Client: The target is an OmpA-like domain-containing protein from Neoroseomonas lacus: MAPAQMGRVDVIGHIDGAEVQRGLSIVGEQRARAVAEWLIAAGISRGLVRLCPVNVRDMLVPTPPGVAEPWNRWTEVVRQ

The starting nanobody is: EVQLVESGGGLVQTGDSLRLSCAASGSISDLSNAAWFRQAPGKQRELVARVYNSGGPTYADFAKVRFTISRDTAKQTVYLQMSSLRPEDTAVYYCAVELFGVPYWGQGTQVTVSS

Predicted structure:
Amino acid sequence: MAPAQMGRVDVIGHIDGAEVQRGLSIVGEQRARAVAEWLIAAGISRGLVRLCPVNVRDMLVPTPPGVAEPWNRWTEVVRQ
Amino acid sequence: EVQLVESGGGLVQTGDSLRLSCAASGSISDLSNAAWFRQAPGKQRELVARVYNSGGPTYADFAKVRFTISRDTAKQTVYLQMSSLRPEDTAVYYCAVELFGVPYWGQGTQVTVSS
Repeated sequence: MAPAQMGRVDVIGHIDGAEVQRGLSIVGEQRARAVAEWLIAAGISRGLVRLCPVNVRDMLVPTPPGVAEPWNRWTEVVRQ
Repeated sequence: EVQLVESGGGLVQTGDSLRLSCAASGSISDLSNAAWFRQAPGKQRELVARVYNSGGPTYADFAKVRFTISRDTAKQTVYLQMSSLRPEDTAVYYCAVELFGVPYWGQGTQVTVSS
């Protein structure tokens, strides 16, 4: 029987303006991976968790380009 | 699992003071990473004040003199003390807490400042 659908969980890292300026998308990927492992340890199937490309545009705290802001170094978790 | 409930909003007059509270429930063990944002009708959400780890608070320019963010970790509560309120401070105020890099948001509390 087809089981009840369990949706995919997308995990998207975000980097701040200083990280964008330095080309540090890998740091956003590393943060997102840590969150993904935390979700898996909490019981979400590994096959349902996807690491998406790092978002370099959406800021929680608007800053000029190149500015470091810890609140813009965040991880987005989206249930599909 | 993590819930944030803002309170303390309301209708006040220009020049009044108001304290917003944000009670956190669920698995939050401390409030190292907390912030207040606001959104006025037709405008983008904007930072009011934030704390991150053990660093001191950071404020938006409009808030630097008039607003104070604080935390009571024993009560798992974040506060925003607002003074000298102006009509342009009218907005829905949102509490945010970051846990493991993931932001959690309250549903907001309305602050309306009349002339």

Consultant: All structures here are computed, so every effect on binding is a prediction rather than a measurement.

Client: Numbering each chain sequentially, what happens with lysine in place of the binder's Pro57, histidine in place of Glu98 and glycine in place of Phe100?

Consultant: Pro57 has no lasting contact, while Glu98 rests against target Trp71 and Phe100 against target Trp38. The modelled interface deteriorates. No reliable binding arrangement emerges, so contacts cannot explain why.

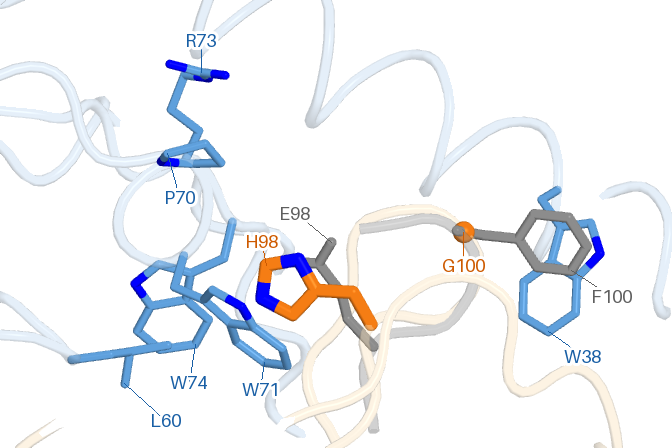
Histidine in place of Glu98 and glycine in place of Phe100 near target Trp38 and Trp71, with old side chains gray, new ones orange and target residues blue. Dashes in these pictures mark polar contacts in a single prediction; only those that persist from model to model count as bonds in the text.

Client: What about threonine in place of Tyr52, with glycine in place of Phe100?

Consultant: Tyr52, in CDR2, lies against target Pro70 and Trp71; Phe100 meets target Trp38. This variant underperforms in silico, and its placement is uncertain. Removing both aromatic rings may sacrifice too much nonpolar surface.

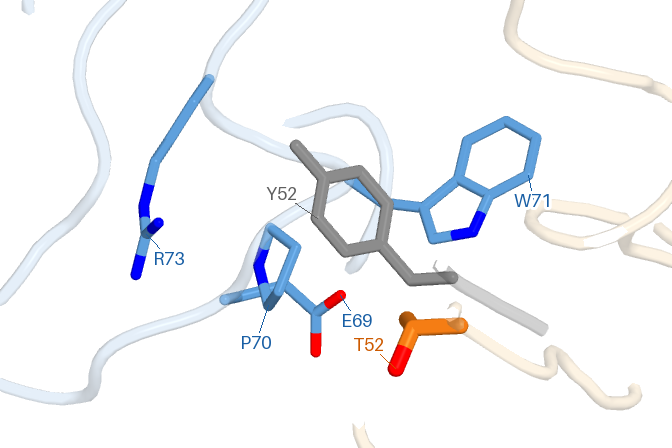
Threonine in place of Tyr52, near target Pro70 and Trp71.

Client: And isoleucine in place of both Ala34 and Pro103?

Consultant: Ala34, in CDR1, grazes target Trp71; Pro103, in CDR3, contacts target Leu60 and Trp74. Predicted affinity rises sharply, making this the parent. Ile34 remains peripheral, while Ile103 meets both target tryptophans, although Phe100 leaves target Trp38 and Val102 leaves target Val77. A branched hydrocarbon plausibly suits those rings, but either substitution could contribute.

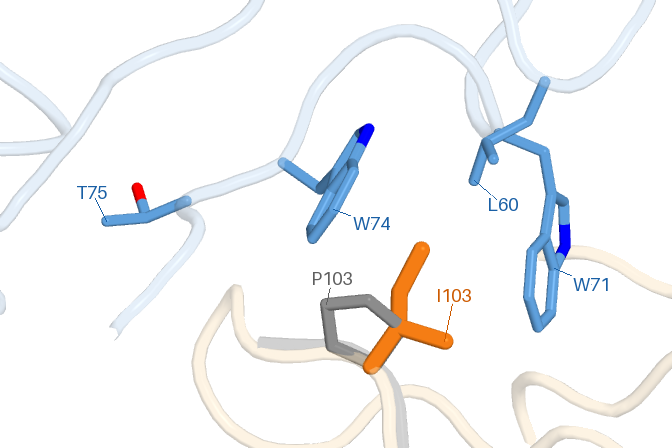
Isoleucine in place of Pro103, near target Trp71 and Trp74.

Client: Suppose we put glutamate in place of Asn33 and proline in place of Ile103?

Consultant: Asn33 brushes target Trp71, and Ile103 sits against Trp71 and Trp74. The pair is expected to hurt badly, and yields no dependable pose. Losing isoleucine's packing could matter, as could the added charge.

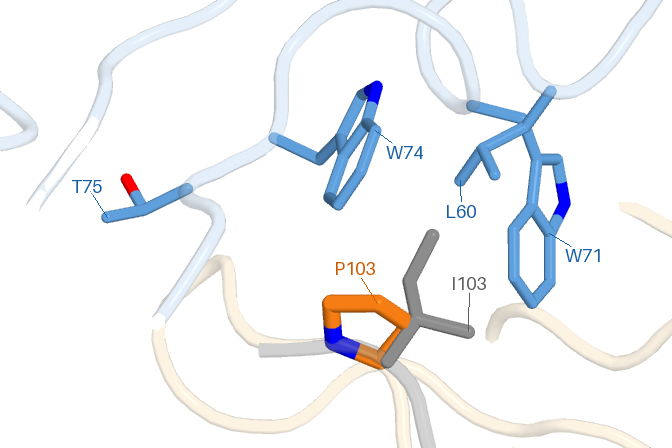
Proline in place of Ile103, near target Trp71 and Trp74.

Client: How about alanine in place of Ser54, histidine in place of Glu98 and glycine in place of Phe100?

Consultant: Ser54 has no regular partner, Glu98 contacts target Trp71, and Phe100 now only skims target Val35. The modelled interface improves, and this becomes the parent. His98 keeps the Trp71 contact and hydrogen-bonds to the target backbone at Pro70 and Arg73; Ala54 and Gly100 make no lasting contact. Binder Phe37 gains Trp71, while Val51 loses its backbone bond to it.

Histidine can donate hydrogen bonds that charged glutamate cannot, which may explain the gain. Yet the same substitutions at 98 and 100 fared poorly alongside Lys57 in the starting nanobody, so context appears to matter.

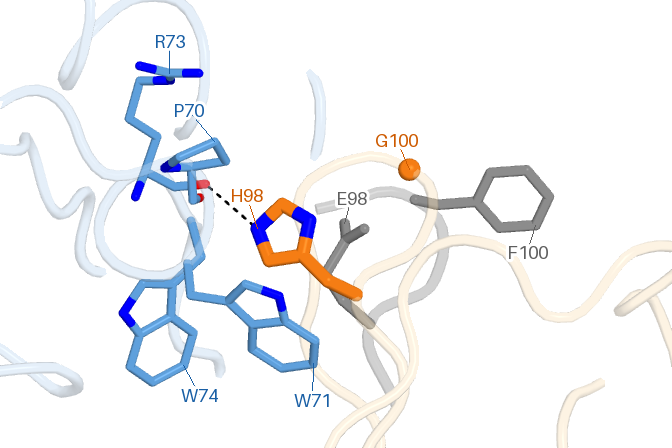
Histidine in place of Glu98 and glycine in place of Phe100, with target Pro70, Trp71 and Arg73.

Client: What does glutamate in place of Gly56 do?

Consultant: Gly56, in CDR2, has no steady partner on the target. The variant outperforms in silico and takes over as parent. Glu56 has no partner either, but Val51 regains its bond to target Trp71, and Phe37 leaves target Val61 and Trp71. The effect may be indirect, through loop shape.

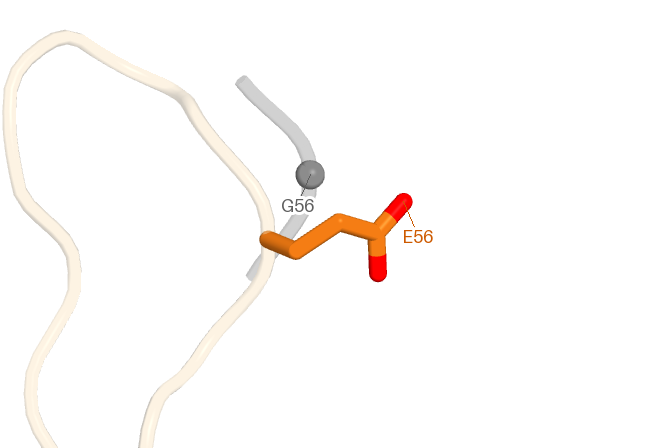
Glutamate in place of Gly56, with no target residue close enough to draw.

Client: And lysine in place of Asn33?

Consultant: Asn33 only just reaches target Trp71. Predicted affinity is essentially unchanged, so the parent stays. Lys33 and Tyr52 both settle against Trp71, showing that extra contact need not bring a gain.

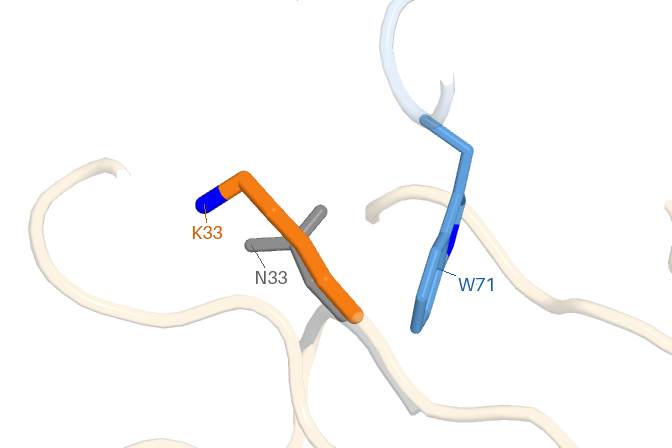
Lysine in place of Asn33, beside target Trp71.

Client: What about valine in place of Ile34 and glutamate in place of His98?

Consultant: Ile34 grazes target Trp71. His98 bonds to the target's Pro70 and Arg73 backbone and lies against Trp71 and Trp74. Predicted affinity falls steeply. Val34 still grazes Trp71, but Glu98 retains only the Trp71 contact. The missing hydrogen bonds are the likelier cause, though valine may contribute.

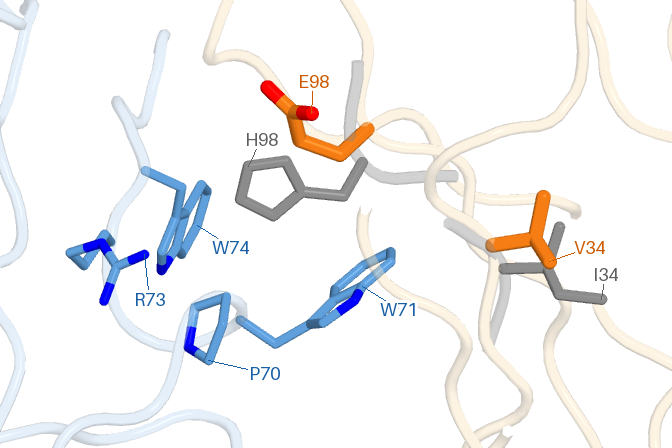
Glutamate in place of His98 and valine in place of Ile34, with target Pro70, Trp71 and Arg73.

Client: Tyrosine in place of Asn33, with arginine in place of Tyr52?

Consultant: Asn33 brushes target Trp71, and Tyr52 leans on target Pro70. This is expected to reduce affinity. Tyr33 reaches both, but Arg52 finds no stable partner, and binder Arg50 and Val51 lose their Trp71 contacts. A ring at 33 apparently cannot offset those losses.

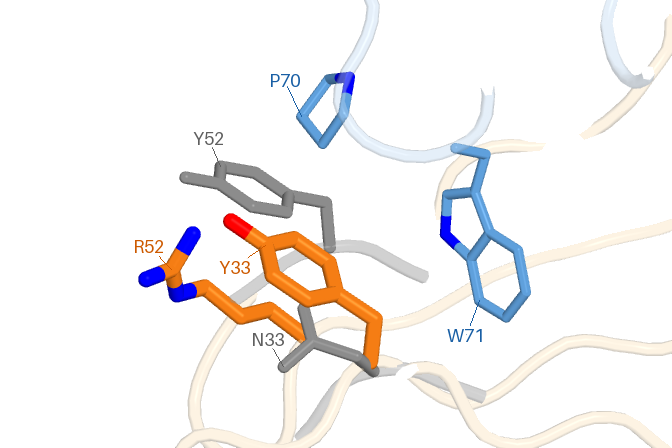
Tyrosine in place of Asn33 and arginine in place of Tyr52, near target Pro70 and Trp71.

Client: Isoleucine in place of Val97?

Consultant: Val97, in CDR3, has marginal contact with target Trp71. The modelled interface holds about level, and the parent is kept. Ile97 is equally marginal, so its extra carbon seems to add little.

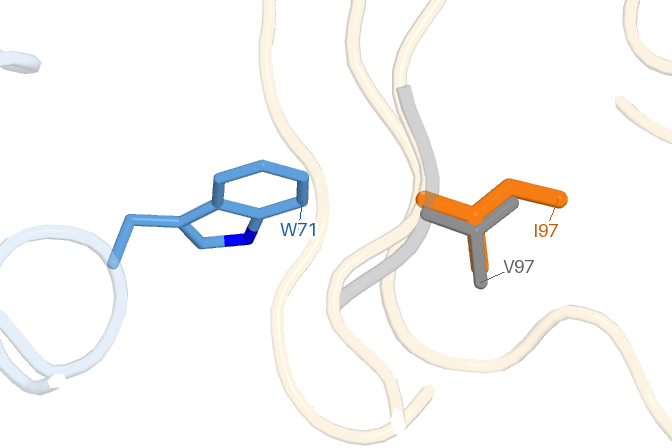
Isoleucine in place of Val97, near target Trp71.

Client: What if we combine valine in place of Ile34, isoleucine in place of Val51 and glycine in place of Val102?

Consultant: Ile34 skims target Trp71, Val51's backbone bonds to it, and Val102 rests on target Val35. The combination underperforms in silico. Contacts at 34 and 51 persist and Ile103 gains target Leu60, but Gly102 loses Val35 and merely brushes target Trp74 and Thr75. That lost hydrophobic contact is one possible cause.

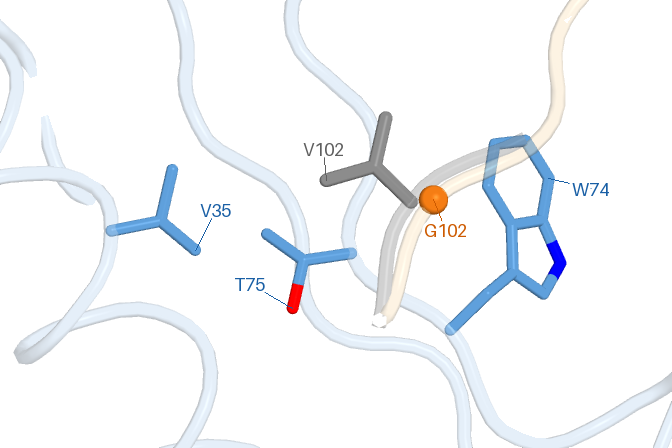
Glycine in place of Val102, near target Val35, Trp74 and Thr75.

Client: And leucine in place of Val51 alone?

Consultant: Val51 holds target Trp71 through a backbone hydrogen bond. The substitution is expected to hurt. That bond disappears, while Phe37 picks up target Val61 and Trp71. Valine and isoleucine both branch next to the backbone, and may support its local shape better than leucine does.

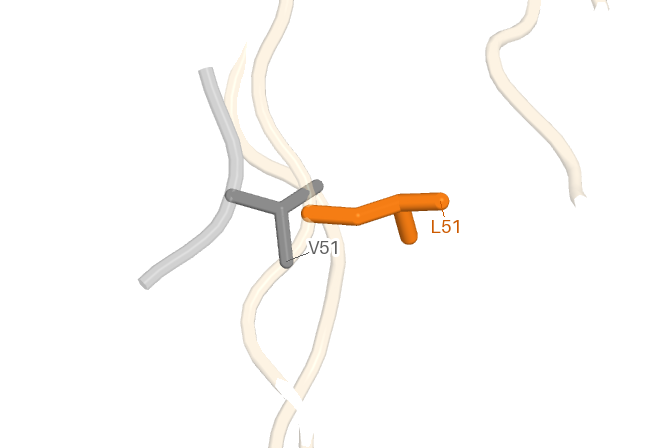
Leucine in place of Val51, with no target residue near enough to show.

Client: Glycine in place of Val97, plus isoleucine in place of Tyr104?

Consultant: Val97 lightly touches target Trp71, as Tyr104 does target Trp38. The modelled interface deteriorates markedly. Gly97 still grazes Trp71, and Ile104 loses Trp38. Such small contact changes hardly explain it; these side chains may instead brace CDR3.

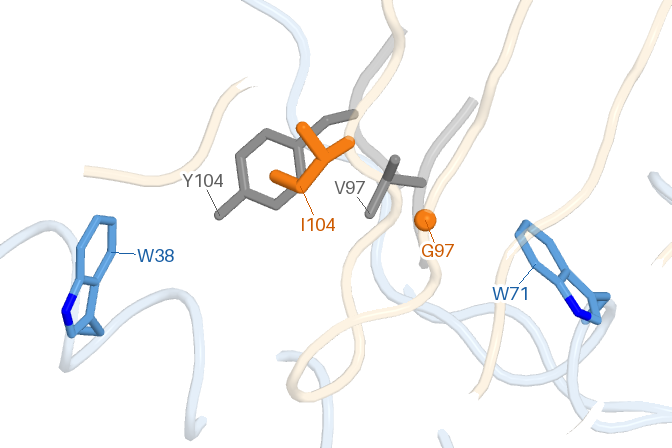
Glycine in place of Val97 and isoleucine in place of Tyr104, with target Trp38 and Trp71.

Client: How does aspartate in place of Tyr52 fare with glycine in place of His98?

Consultant: Tyr52 contacts target Pro70; His98 engages the target's backbone and its Trp71 and Trp74 rings. Predicted affinity falls a long way. Asp52 has no steady contact, Gly98 scarcely reaches Trp71, and Val51's bond is lost. Removing both rings probably strips away support around this stretch of the target.

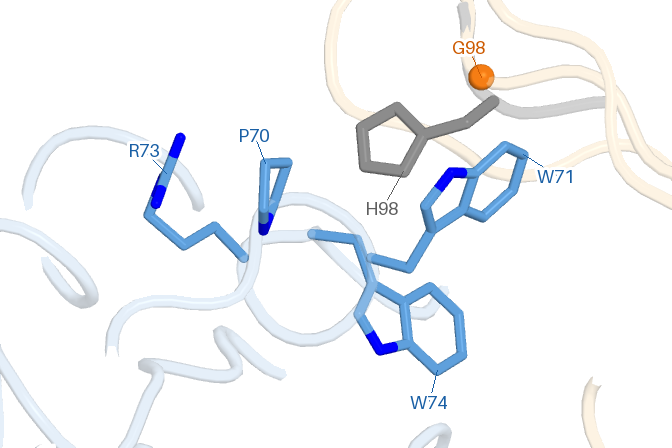
Glycine in place of His98, with target Pro70, Trp71, Arg73 and Trp74.

Client: Take glutamate in place of His98, leucine in place of Val102 and valine in place of Ile103.

Consultant: His98 bonds to the target backbone and, like Ile103, contacts target Trp71 and Trp74; Val102 meets target Val35. The variant underperforms badly in silico. Leu102 adds target Thr75 and Val77, and Val103 keeps both tryptophans, but Glu98 loses Trp74 and the hydrogen bonds. Suspicion again falls on position 98, without isolating it.

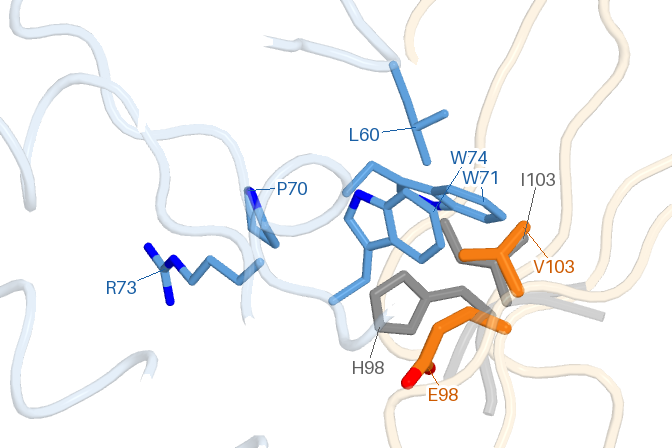
Valine in place of Ile103 and glutamate in place of His98, near target Trp71 and Trp74.

Client: Threonine in place of Asn33 and leucine in place of Ala96?

Consultant: Asn33 skims target Trp71, while Ala96 sits directly against it. These are expected to reduce affinity greatly, and no trustworthy complex emerges. Leucine may crowd the tryptophan, though threonine could share the blame.

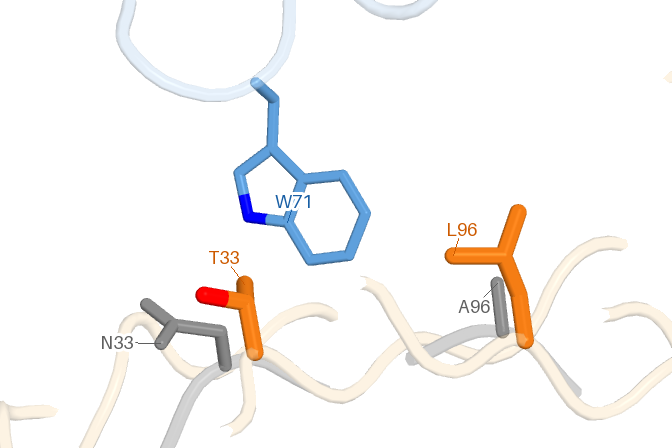
Leucine in place of Ala96 and threonine in place of Asn33, around target Trp71.

Client: Aspartate in place of Gly101?

Consultant: Gly101 forms a backbone-to-backbone hydrogen bond with target Thr75. The substitution is expected to make little difference and is not carried forward. Asp101 preserves the bond, which needs no side chain, and contacts target Arg31 without a predicted salt bridge.

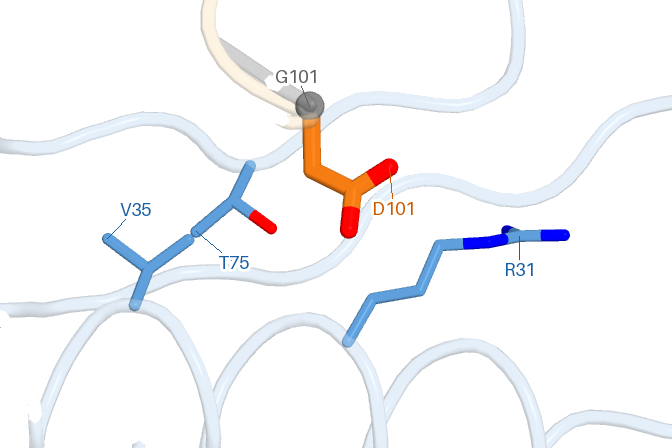
Aspartate in place of Gly101, near target Arg31 and Thr75.

Client: And isoleucine in place of both Asn33 and Val97?

Consultant: Both are at the fringe of target Trp71. Predicted affinity falls heavily. Ile33 and Phe37 now press against Trp71 and Tyr52 bonds to target Glu69, but Val51's bond disappears. Since Ile97 alone is neutral, Ile33 is the likely culprit, by itself or in combination, perhaps by shifting how Trp71 sits.

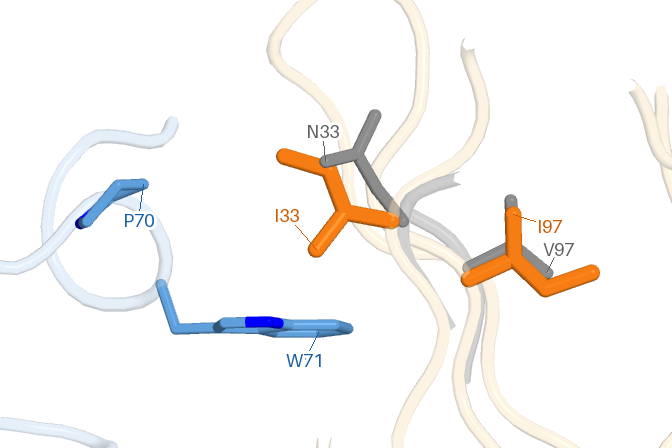
Isoleucine in place of Asn33 and Val97, near target Pro70 and Trp71.

Client: Which design comes out best?

Consultant: The parent carrying Ile34, Ala54, Glu56, His98, Gly100 and Ile103. It far outperforms the starting nanobody in silico, with a confidently modelled interface: EVQLVESGGGLVQTGDSLRLSCAASGSISDLSNIAWFRQAPGKQRELVARVYNAGEPTYADFAKVRFTISRDTAKQTVYLQMSSLRPEDTAVYYCAVHLGGVIYWGQGTQVTVSS

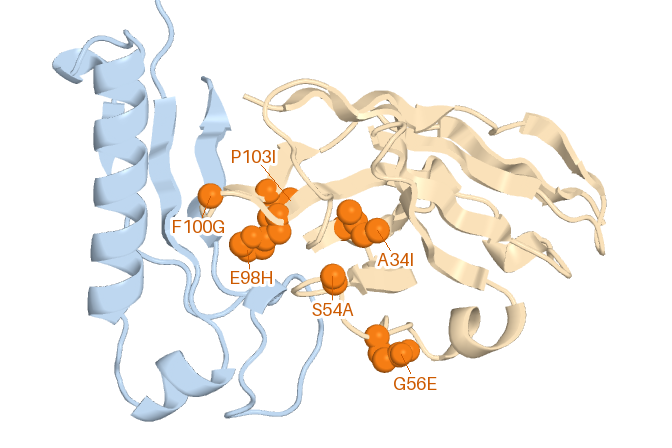
The final complex, with the target pale blue, the binder pale orange and side chains differing from the start as orange spheres.

Client: What does this target want from a binder?

Consultant: The predictions favor surrounding target Trp71 with small Ala35 and Ala96, Arg50, His98 and branched, nonpolar Ile103. The last two also reach target Trp74, and His98 offers a ring that can hydrogen-bond to the target backbone at Pro70 and Arg73.

Around that center, the favored design pairs positive Arg50 with target Glu69 in a salt bridge, aromatic Tyr52 with target Pro70, and hydrophobic Val102 with target Val35. Nonpolar framework residues Phe37 and Trp105 cover target Leu60, and Leu47 covers target Val61. The backbones of Val51 and Gly101 bond to target Trp71 and Thr75, while Glu56 is expected to help without direct contact.

The predictions argue against leucine at 51 and, less certainly because those substitutions come in groups, against losing His98 or Tyr52, bulk at 96, proline at 103, glycine at 97 or 102, and isoleucine at 33. They favor preserving the fit around target Trp71 over simply adding contacts.